The binder, an antibody Fv, covers a largely helical face of an acyl carrier protein from Bacteroidota, along with the loops on either side. This surface mixes exposed hydrophobic side chains with charged ones, most of them acidic.

Target sequence: MNEEKLIEIVIEILKNAKKQIPANISMNMDLRNDLGLDSFNLAEMTVRIEDITGIDVFEAGVISTLQDAINRLK

Starting Fv: VH: QVQLVQSGSELKKPGASVRISCKASGYTSTLSFMNWVRQAPGQGLEWMGWIRISTGKPTYAQAFTGRFVFSLDTSVNTAYLQINSLEAGDTAVYYCARLDFSSRGALAYWGQGTLVTVSS VL: QSALTQPPSASGSPGQSVTISCTGTSSNIGGDFYVSWYQQHPGSAPKLIIYEVSKRPSGVPDRFSGSKSGNTASLTVSGLQAEDEADYYCSSFTDSIRIVFGGGTKLTVL

The two are predicted to dock like this:
Amino acid sequence: MNEEKLIEIVIEILKNAKKQIPANISMNMDLRNDLGLDSFNLAEMTVRIEDITGIDVFEAGVISTLQDAINRLK
Amino acid sequence: QVQLVQSGSELKKPGASVRISCKASGYTSTLSFMNWVRQAPGQGLEWMGWIRISTGKPTYAQAFTGRFVFSLDTSVNTAYLQINSLEAGDTAVYYCARLDFSSRGALAYWGQGTLVTVSS
Amino acid sequence: QSALTQPPSASGSPGQSVTISCTGTSSNIGGDFYVSWYQQHPGSAPKLIIYEVSKRPSGVPDRFSGSKSGNTASLTVSGLQAEDEADYYCSSFTDSIRIVFGGGTKLTVL
Repeated sequence: MNEEKLIEIVIEILKNAKKQIPANISMNMDLRNDLGLDSFNLAEMTVRIEDITGIDVFEAGVISTLQDAINRLK
Repeated sequence: QVQLVQSGSELKKPGASVRISCKASGYTSTLSFMNWVRQAPGQGLEWMGWIRISTGKPTYAQAFTGRFVFSLDTSVNTAYLQINSLEAGDTAVYYCARLDFSSRGALAYWGQGTLVTVSS
Repeated sequence: QSALTQPPSASGSPGQSVTISCTGTSSNIGGDFYVSWYQQHPGSAPKLIIYEVSKRPSGVPDRFSGSKSGNTASLTVSGLQAEDEADYYCSSFTDSIRIVFGGGTKLTVL
């Protein structure tokens, strides 16, 4: 799982939720406040990541950014 | 459309085991969970937990951590609920119900239910 | 005890409206989680009638509507018909990514 794949997952979740997709997604963006992901969207993101990597990125506690998620996949 | 067909009713004695099957047919999404829901006679719906279709990883509601075992046989698109050491209080209708995250988390598809009667 | 609280019964006459409440906490309904409602006739499996708080699946009449405010979700059935006599269950996700049901409401059409 790399940064580009994680951004693709977020874009697909936002698109399927009919939410606004930011023109330029950075890894420092806050999952809720900047990317607009609600608790259901975050649950879906977690499942998609675990299906690819076998890792539940929320298991060790709350994450706030895409960078936090990537750091737990290393 | 997805259809869920469950195995037939069961009459068991206390201390026995039972295994209920739930066979899925039709198109399914990749982000799916098979849920198990209990309804005791005259009572409401009780979420027992789910099993993730892609990984076979079960999650149990707190009241169902013990005698209840979820499993899958993906070669025949079938989920199973096994109840061990049956008690009279296990008498209920057991439903399977499918949840897809890509379809917004609703339990849109339900099996017809399987009545398990535990009687001495 | 059910994680979500519903009145055990509700009633109305044909053509009237009835509202069924479903009260939870900030960890489920009061968060930003989706609420679903299920209709169950005697001897039948539950049927989804409302998802995402207020949306109807195809084939569900528009006299069924849903809403949510704070920790409470509501199902309103307008233009009551005899066939609406059934048990109704609310459901929500929790912040631990689990499903909870309400205790159910028996709707009687008088």

All structures and binding outcomes here come from computation rather than experiment. HC and LC mark the binder's heavy and light chains, each numbered sequentially, and residues without a chain label belong to the target. Each mutant is built from and compared with the parent, the best design so far.

## Mutant 1: HC position 54

Does HC Ser54Arg improve recognition of the target? No, predicted recognition is about the same, so the parent stays.

In CDR-H2, the serine hydrogen-bonds to Asp51. Arginine lies against that aspartate and forms a salt bridge, while LC Phe93 gains contact with Ala43. Since HC Arg52 already pairs with Asp51, another positive charge may add little.

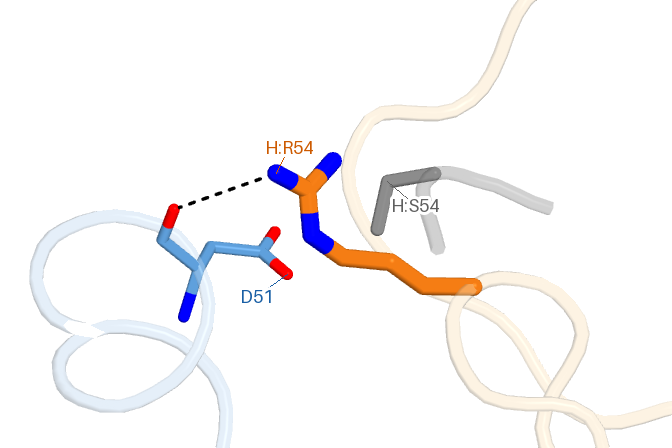
HC Ser54Arg beside Asp51, with the old side chain in gray, the new one in orange and target residues in blue. Dashes in these pictures mark polar contacts in a single prediction; only those that persist from model to model count as bonds in the text.

## Mutant 2: HC position 101

Can you order HC Phe101Leu without worrying about losing binding? Yes, binding is predicted to improve, and this mutant becomes the parent.

The CDR-H3 phenylalanine spreads across Phe40, Ala43, Glu44 and Val47, whereas leucine reaches just Ala43. The pose also shifts. HC Lys57 settles against Glu50, LC Phe33 meets Arg32, and the LC Phe93 backbone hydrogen-bonds to Ser39. Lost are the contacts of HC Leu31 with Arg48 and HC Arg104 with Ala17, and the salt bridge from LC Asp32 to Arg32. Any advantage probably lies in the overall fit, since leucine itself covers less.

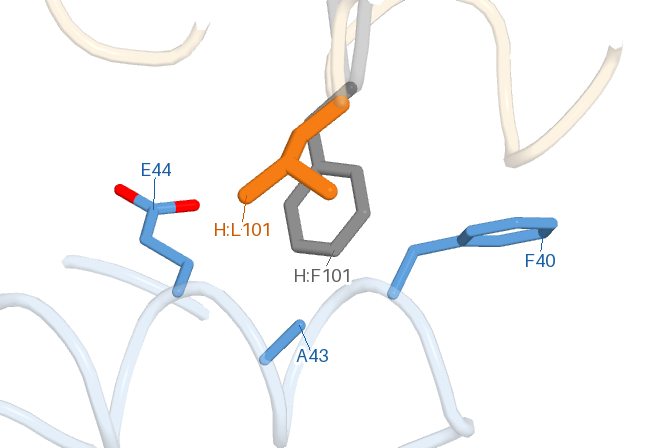
HC Phe101Leu near Phe40, Ala43 and Glu44, with the old binder laid onto the new pose.

## Mutant 3: LC position 97

Is LC Ile97Arg a stronger binder than the parent, or a weaker one? Neither: it is predicted to bind about equally, and is not kept.

This CDR-L3 isoleucine touches Ser39, Leu42, Ala43 and Phe58. Arginine keeps Ala43 and forms salt bridges with Glu50 and Asp56. Nearby, LC Asp95 meets Val62, but LC Thr94 loses its backbone hydrogen bond to Ser39. The new charge pairs seem to offset the losses and no more.

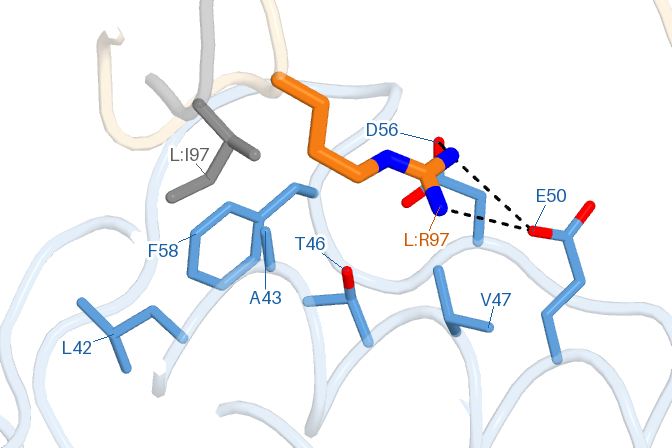
LC Ile97Arg with surrounding target residues, including Leu42, Ala43, Glu50, Asp56 and Phe58.

## Mutant 4: LC position 94

Is LC Thr94His likely to gain or lose affinity? It is predicted to lose affinity, so threonine stays.

In the parent, this CDR-L3 residue hydrogen-bonds to Ser39 through its backbone. The mutant has no reliable modelled placement, so its contacts cannot be read. Threonine's small, branched side chain may support a loop shape that histidine does not.

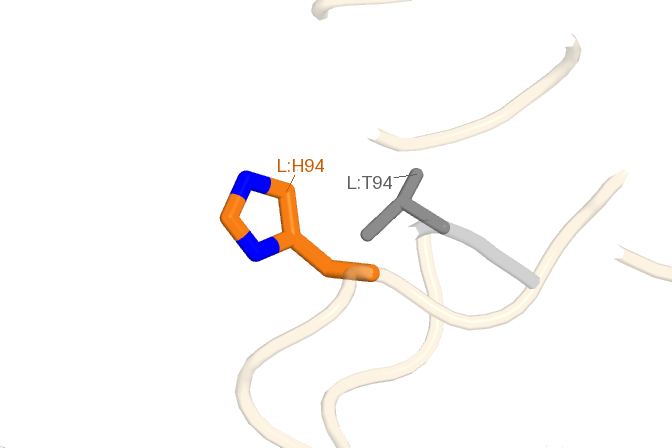
LC Thr94His, with no target residue near enough to be drawn.

## Mutant 5: LC position 94 again

Does LC Thr94Glu improve recognition of the target? No, predicted recognition is far worse, and the swap is dropped.

Again the complex cannot be modelled with confidence. Both replacements are longer than threonine and lack its branching next to the backbone, which could disturb the loop at Ser39. Glutamate's negative charge may be a further burden near this acidic surface.

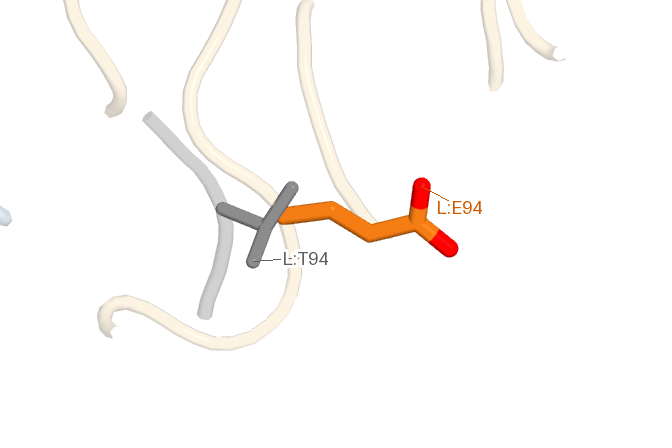
LC Thr94Glu, with no target residue within drawing range.

## Mutant 6: LC position 33

Is LC Phe33Leu safe to order without losing binding? Yes, the prediction is for better binding, making this the new parent.

The CDR-L1 phenylalanine rests against Arg32, while leucine only grazes Arg32 and Ser39. The contacts do not explain the gain, though a smaller side chain might let its neighbors settle more comfortably.

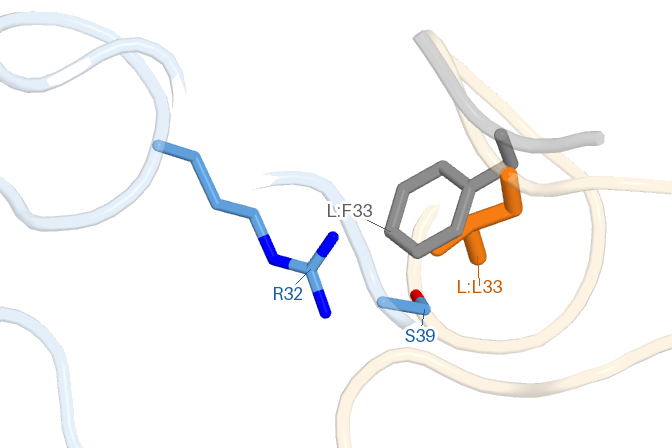
LC Phe33Leu beside Arg32 and Ser39.

## Mutant 7: LC position 34

Would you call LC Tyr34His stronger or weaker than the parent? Neither, as computed binding is roughly equal. Tyrosine remains.

This CDR-L1 tyrosine hydrogen-bonds to Asp38 and lies against both Asp38 and Phe40. Histidine's shorter ring retains only Phe40, suggesting that the link to Asp38 is dispensable in this parent.

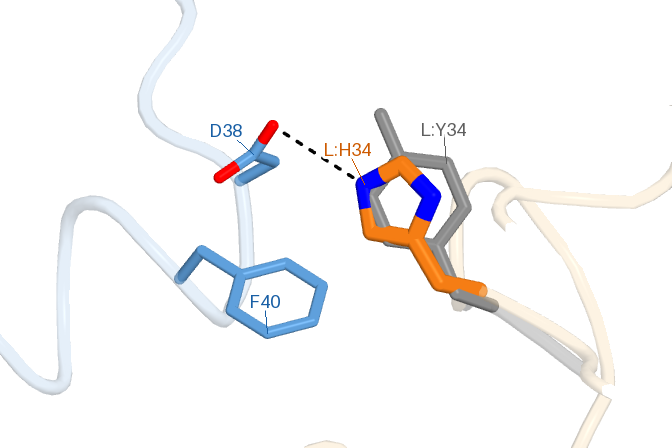
LC Tyr34His next to Asp38 and Phe40.

## Mutant 8: HC position 101 again

Should you expect HC Leu101Phe to gain or lose affinity? It is predicted to gain, and becomes the parent.

Leucine now touches Phe40 and Ala43, and the restored ring extends that coverage to Glu44 and Val47. As the pose shifts, HC Leu31 moves from Glu44 to Arg48, HC Ser54 hydrogen-bonds to Asp51, and HC Thr55 leans against it. HC Arg104 gives up a salt bridge with Asp38, and LC Phe93 its contact with Ser39.

This reverses an earlier favorable swap, leaving LC Phe33Leu as the only change from the start. The preference at HC 101 apparently depends on the rest of the binder and how it sits.

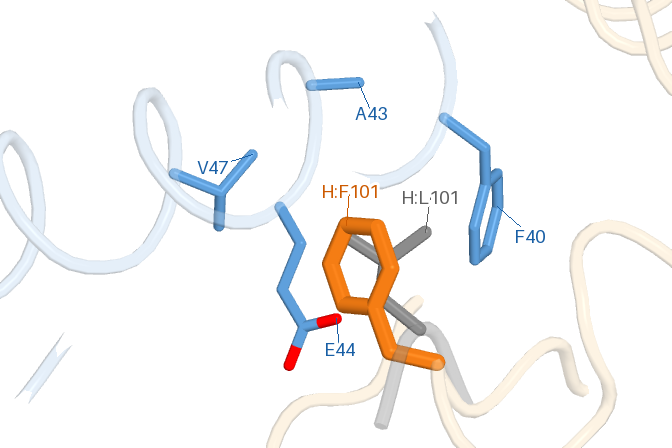
HC Leu101Phe among Phe40, Ala43, Glu44 and Val47, with the old binder superposed on the new pose.

## Mutant 9: LC position 34 again

Does LC Tyr34Arg give better recognition of the target? No, predicted recognition worsens, and the parent stands.

Arginine replaces the hydrogen bond to Asp38 with a salt bridge and still touches Phe40. HC Leu99 gains contact with Phe40, and LC Phe93 with Ser39. However, HC Arg52 switches its salt bridge from Asp51 to Glu50, HC Thr55 leaves Asp51, and HC Arg104 leaves Ala17. In this parent, the distant disruption may outweigh the local charge pair.

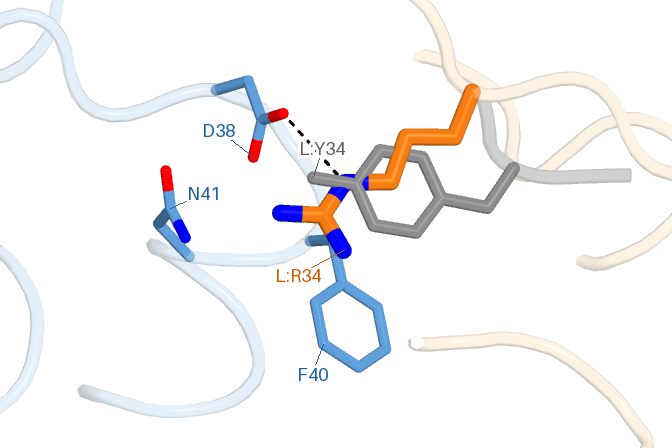
LC Tyr34Arg near Asp38, Phe40 and Asn41.

## Mutant 10: LC position 97 again

Can you order LC Ile97Arg on the current parent without fear of losing binding? Yes, predicted binding holds about steady, though the swap is not adopted.

Isoleucine here contacts Ala43 and Thr46. Arginine preserves both and adds a salt bridge to Asp56, while HC Thr55 slips off Asp51. An exposed salt bridge may barely repay the cost of drawing its charges away from water.

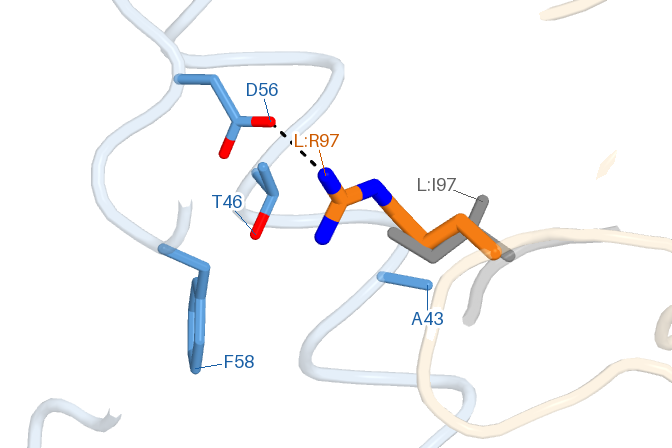
LC Ile97Arg with Ala43, Thr46, Asp56 and Phe58.

## Mutant 11: LC position 32

Which describes LC Asp32Arg better, stronger than the parent or weaker? Much weaker, by prediction, so aspartate stays.

The CDR-L1 aspartate forms a salt bridge with Arg32 and hydrogen-bonds to both the backbone and side chain of Ser39. No trustworthy pose emerges for the mutant. Arginine would bring like charges together and could not accept those hydrogen bonds, which plausibly explains the drop.

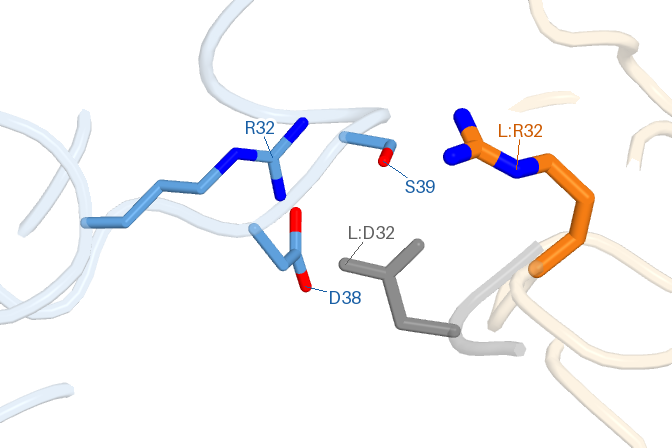
LC Asp32Arg near Arg32, Asp38 and Ser39, with the mutant laid onto the parent's pose.

## Mutant 12: HC 52, LC 34 and LC 97

Are HC Arg52Asn, LC Tyr34Arg and LC Ile97Arg together likely to gain or lose affinity? The prediction is a gain, and all three carry forward.

In CDR-H2, HC Arg52 touches Val47 and pairs with Asp51; asparagine simply hydrogen-bonds to Asp51. LC Arg34 again bridges to Asp38 and contacts Phe40. LC Arg97 lies along Ala43 and Phe58, hydrogen-bonds to Thr46 and pairs with Asp56. Elsewhere, LC Asp32 gains contact with Asp38, HC Ser54 loses its bond to Asp51, and HC Arg104 leaves Ala17 and Phe40.

Neither LC swap helps this parent alone, and HC Arg52Asn is untested alone, so the credit belongs to the combination. Perhaps a short, neutral residue at HC 52 accommodates the fit that the new arginines need.

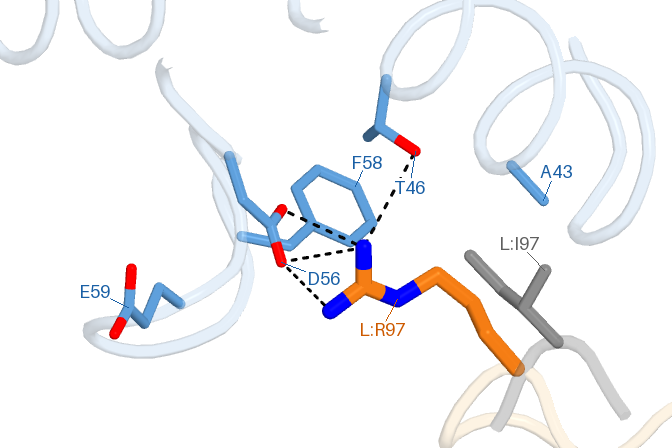
LC Ile97Arg, one of this mutant's swaps, near Ala43, Thr46, Asp56, Phe58 and Glu59.

## Mutant 13: HC 31, HC 99 and LC 34

Do HC Leu31Arg, HC Leu99Gln and LC Arg34Trp jointly improve recognition? No, computed recognition falls sharply, and none is kept.

In the parent, HC Leu31 in CDR-H1 rests on Arg48, HC Leu99 in CDR-H3 touches Phe40, and LC Arg34 meets Phe40 and Asp38. The mutant's placement is too uncertain to interpret. Repulsion from Arg48, a polar group beside Phe40, and a bulky ring replacing the salt bridge could each contribute.

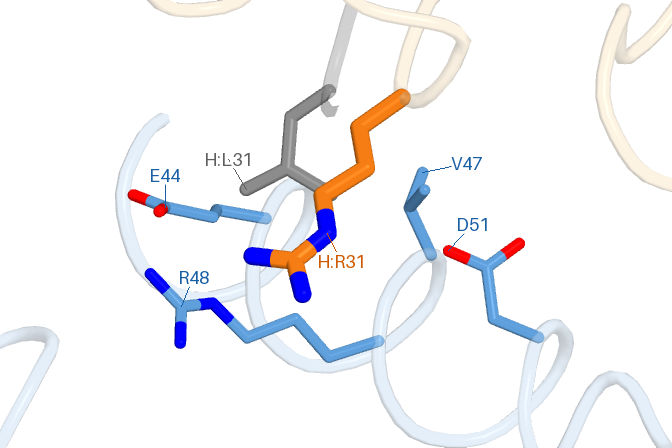
HC Leu31Arg, one of the swaps made together, with Glu44, Val47, Arg48 and Asp51.

## Mutant 14: LC position 53

Could you order LC Val53Asn without risking binding? Yes, binding is expected to stay about level, and the parent is retained.

Neither side chain at this CDR-L2 position makes lasting contact with the target, which likely explains why the added polarity matters so little.

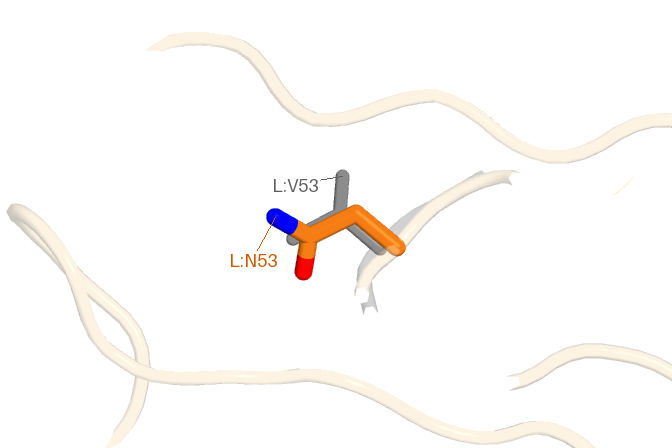
LC Val53Asn, with no target residue close enough to show.

## Mutant 15: HC 31, HC 52 and LC 97

Do HC Leu31Gly, HC Asn52Ile and LC Arg97Phe make a stronger binder or a weaker one? A weaker one is predicted, so the parent stays.

Glycine loses the contact with Arg48, and isoleucine trades the Asp51 hydrogen bond for contact with Val47. Phenylalanine covers Ser39, Leu42, Ala43 and Phe58 but gives up the polar links to Thr46 and Asp56. HC Lys57 picks up a salt bridge with Asp56, while LC Asp32 loses its hold on Arg32, Asp38 and the Ser39 backbone. The extra hydrophobic contact seems not to cover these losses, though no single swap can be blamed.

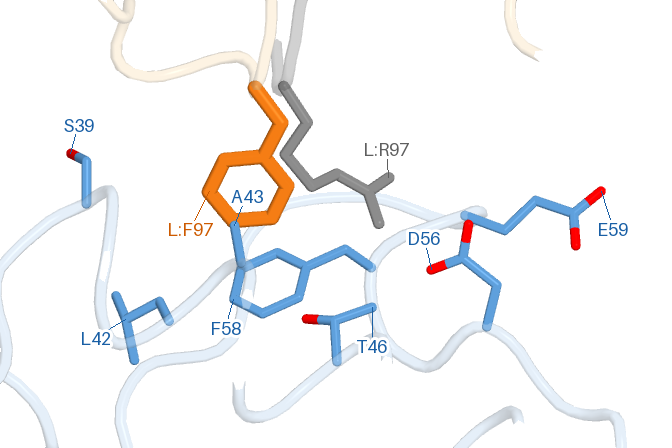
LC Arg97Phe, one of this mutant's swaps, with neighbors including Ser39, Leu42, Ala43, Thr46, Asp56 and Phe58.

## What the target wants

The best design is mutant 12, which carries HC Arg52Asn, LC Phe33Leu, LC Tyr34Arg and LC Ile97Arg. It is predicted to bind far better than the starting Fv, with a confidently modelled interface.

Final Fv: VH: QVQLVQSGSELKKPGASVRISCKASGYTSTLSFMNWVRQAPGQGLEWMGWINISTGKPTYAQAFTGRFVFSLDTSVNTAYLQINSLEAGDTAVYYCARLDFSSRGALAYWGQGTLVTVSS VL: QSALTQPPSASGSPGQSVTISCTGTSSNIGGDLRVSWYQQHPGSAPKLIIYEVSKRPSGVPDRFSGSKSGNTASLTVSGLQAEDEADYYCSSFTDSRRIVFGGGTKLTVL

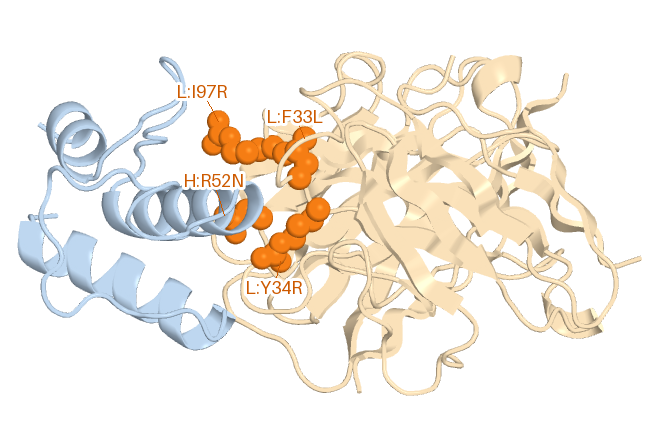
The whole final complex, with the target in pale blue, the binder in pale orange and side chains that differ from the start as orange spheres.

The predictions favor a hydrophobic center over Phe40, Ala43 and Val47, supplied by HC Phe33, HC Leu99, HC Phe101 and LC Phe93, with HC Leu31 against Arg48. At HC 101, the ring is preferred once LC 33 is leucine.

Around this center, they favor matched polar partners: LC Asp32 for Arg32 and Ser39, and HC Lys57 for Glu50. HC Asn52 for Asp51, LC Arg34 for Asp38, and LC Arg97 for Thr46 and Asp56 are supported as a set.

They argue against a positive charge at LC 32, histidine or glutamate in place of LC Thr94, and combined swaps that strip away both hydrophobic and polar partners. An added salt bridge alone brings no predicted gain in these mutants, so judge each by what happens across the whole interface.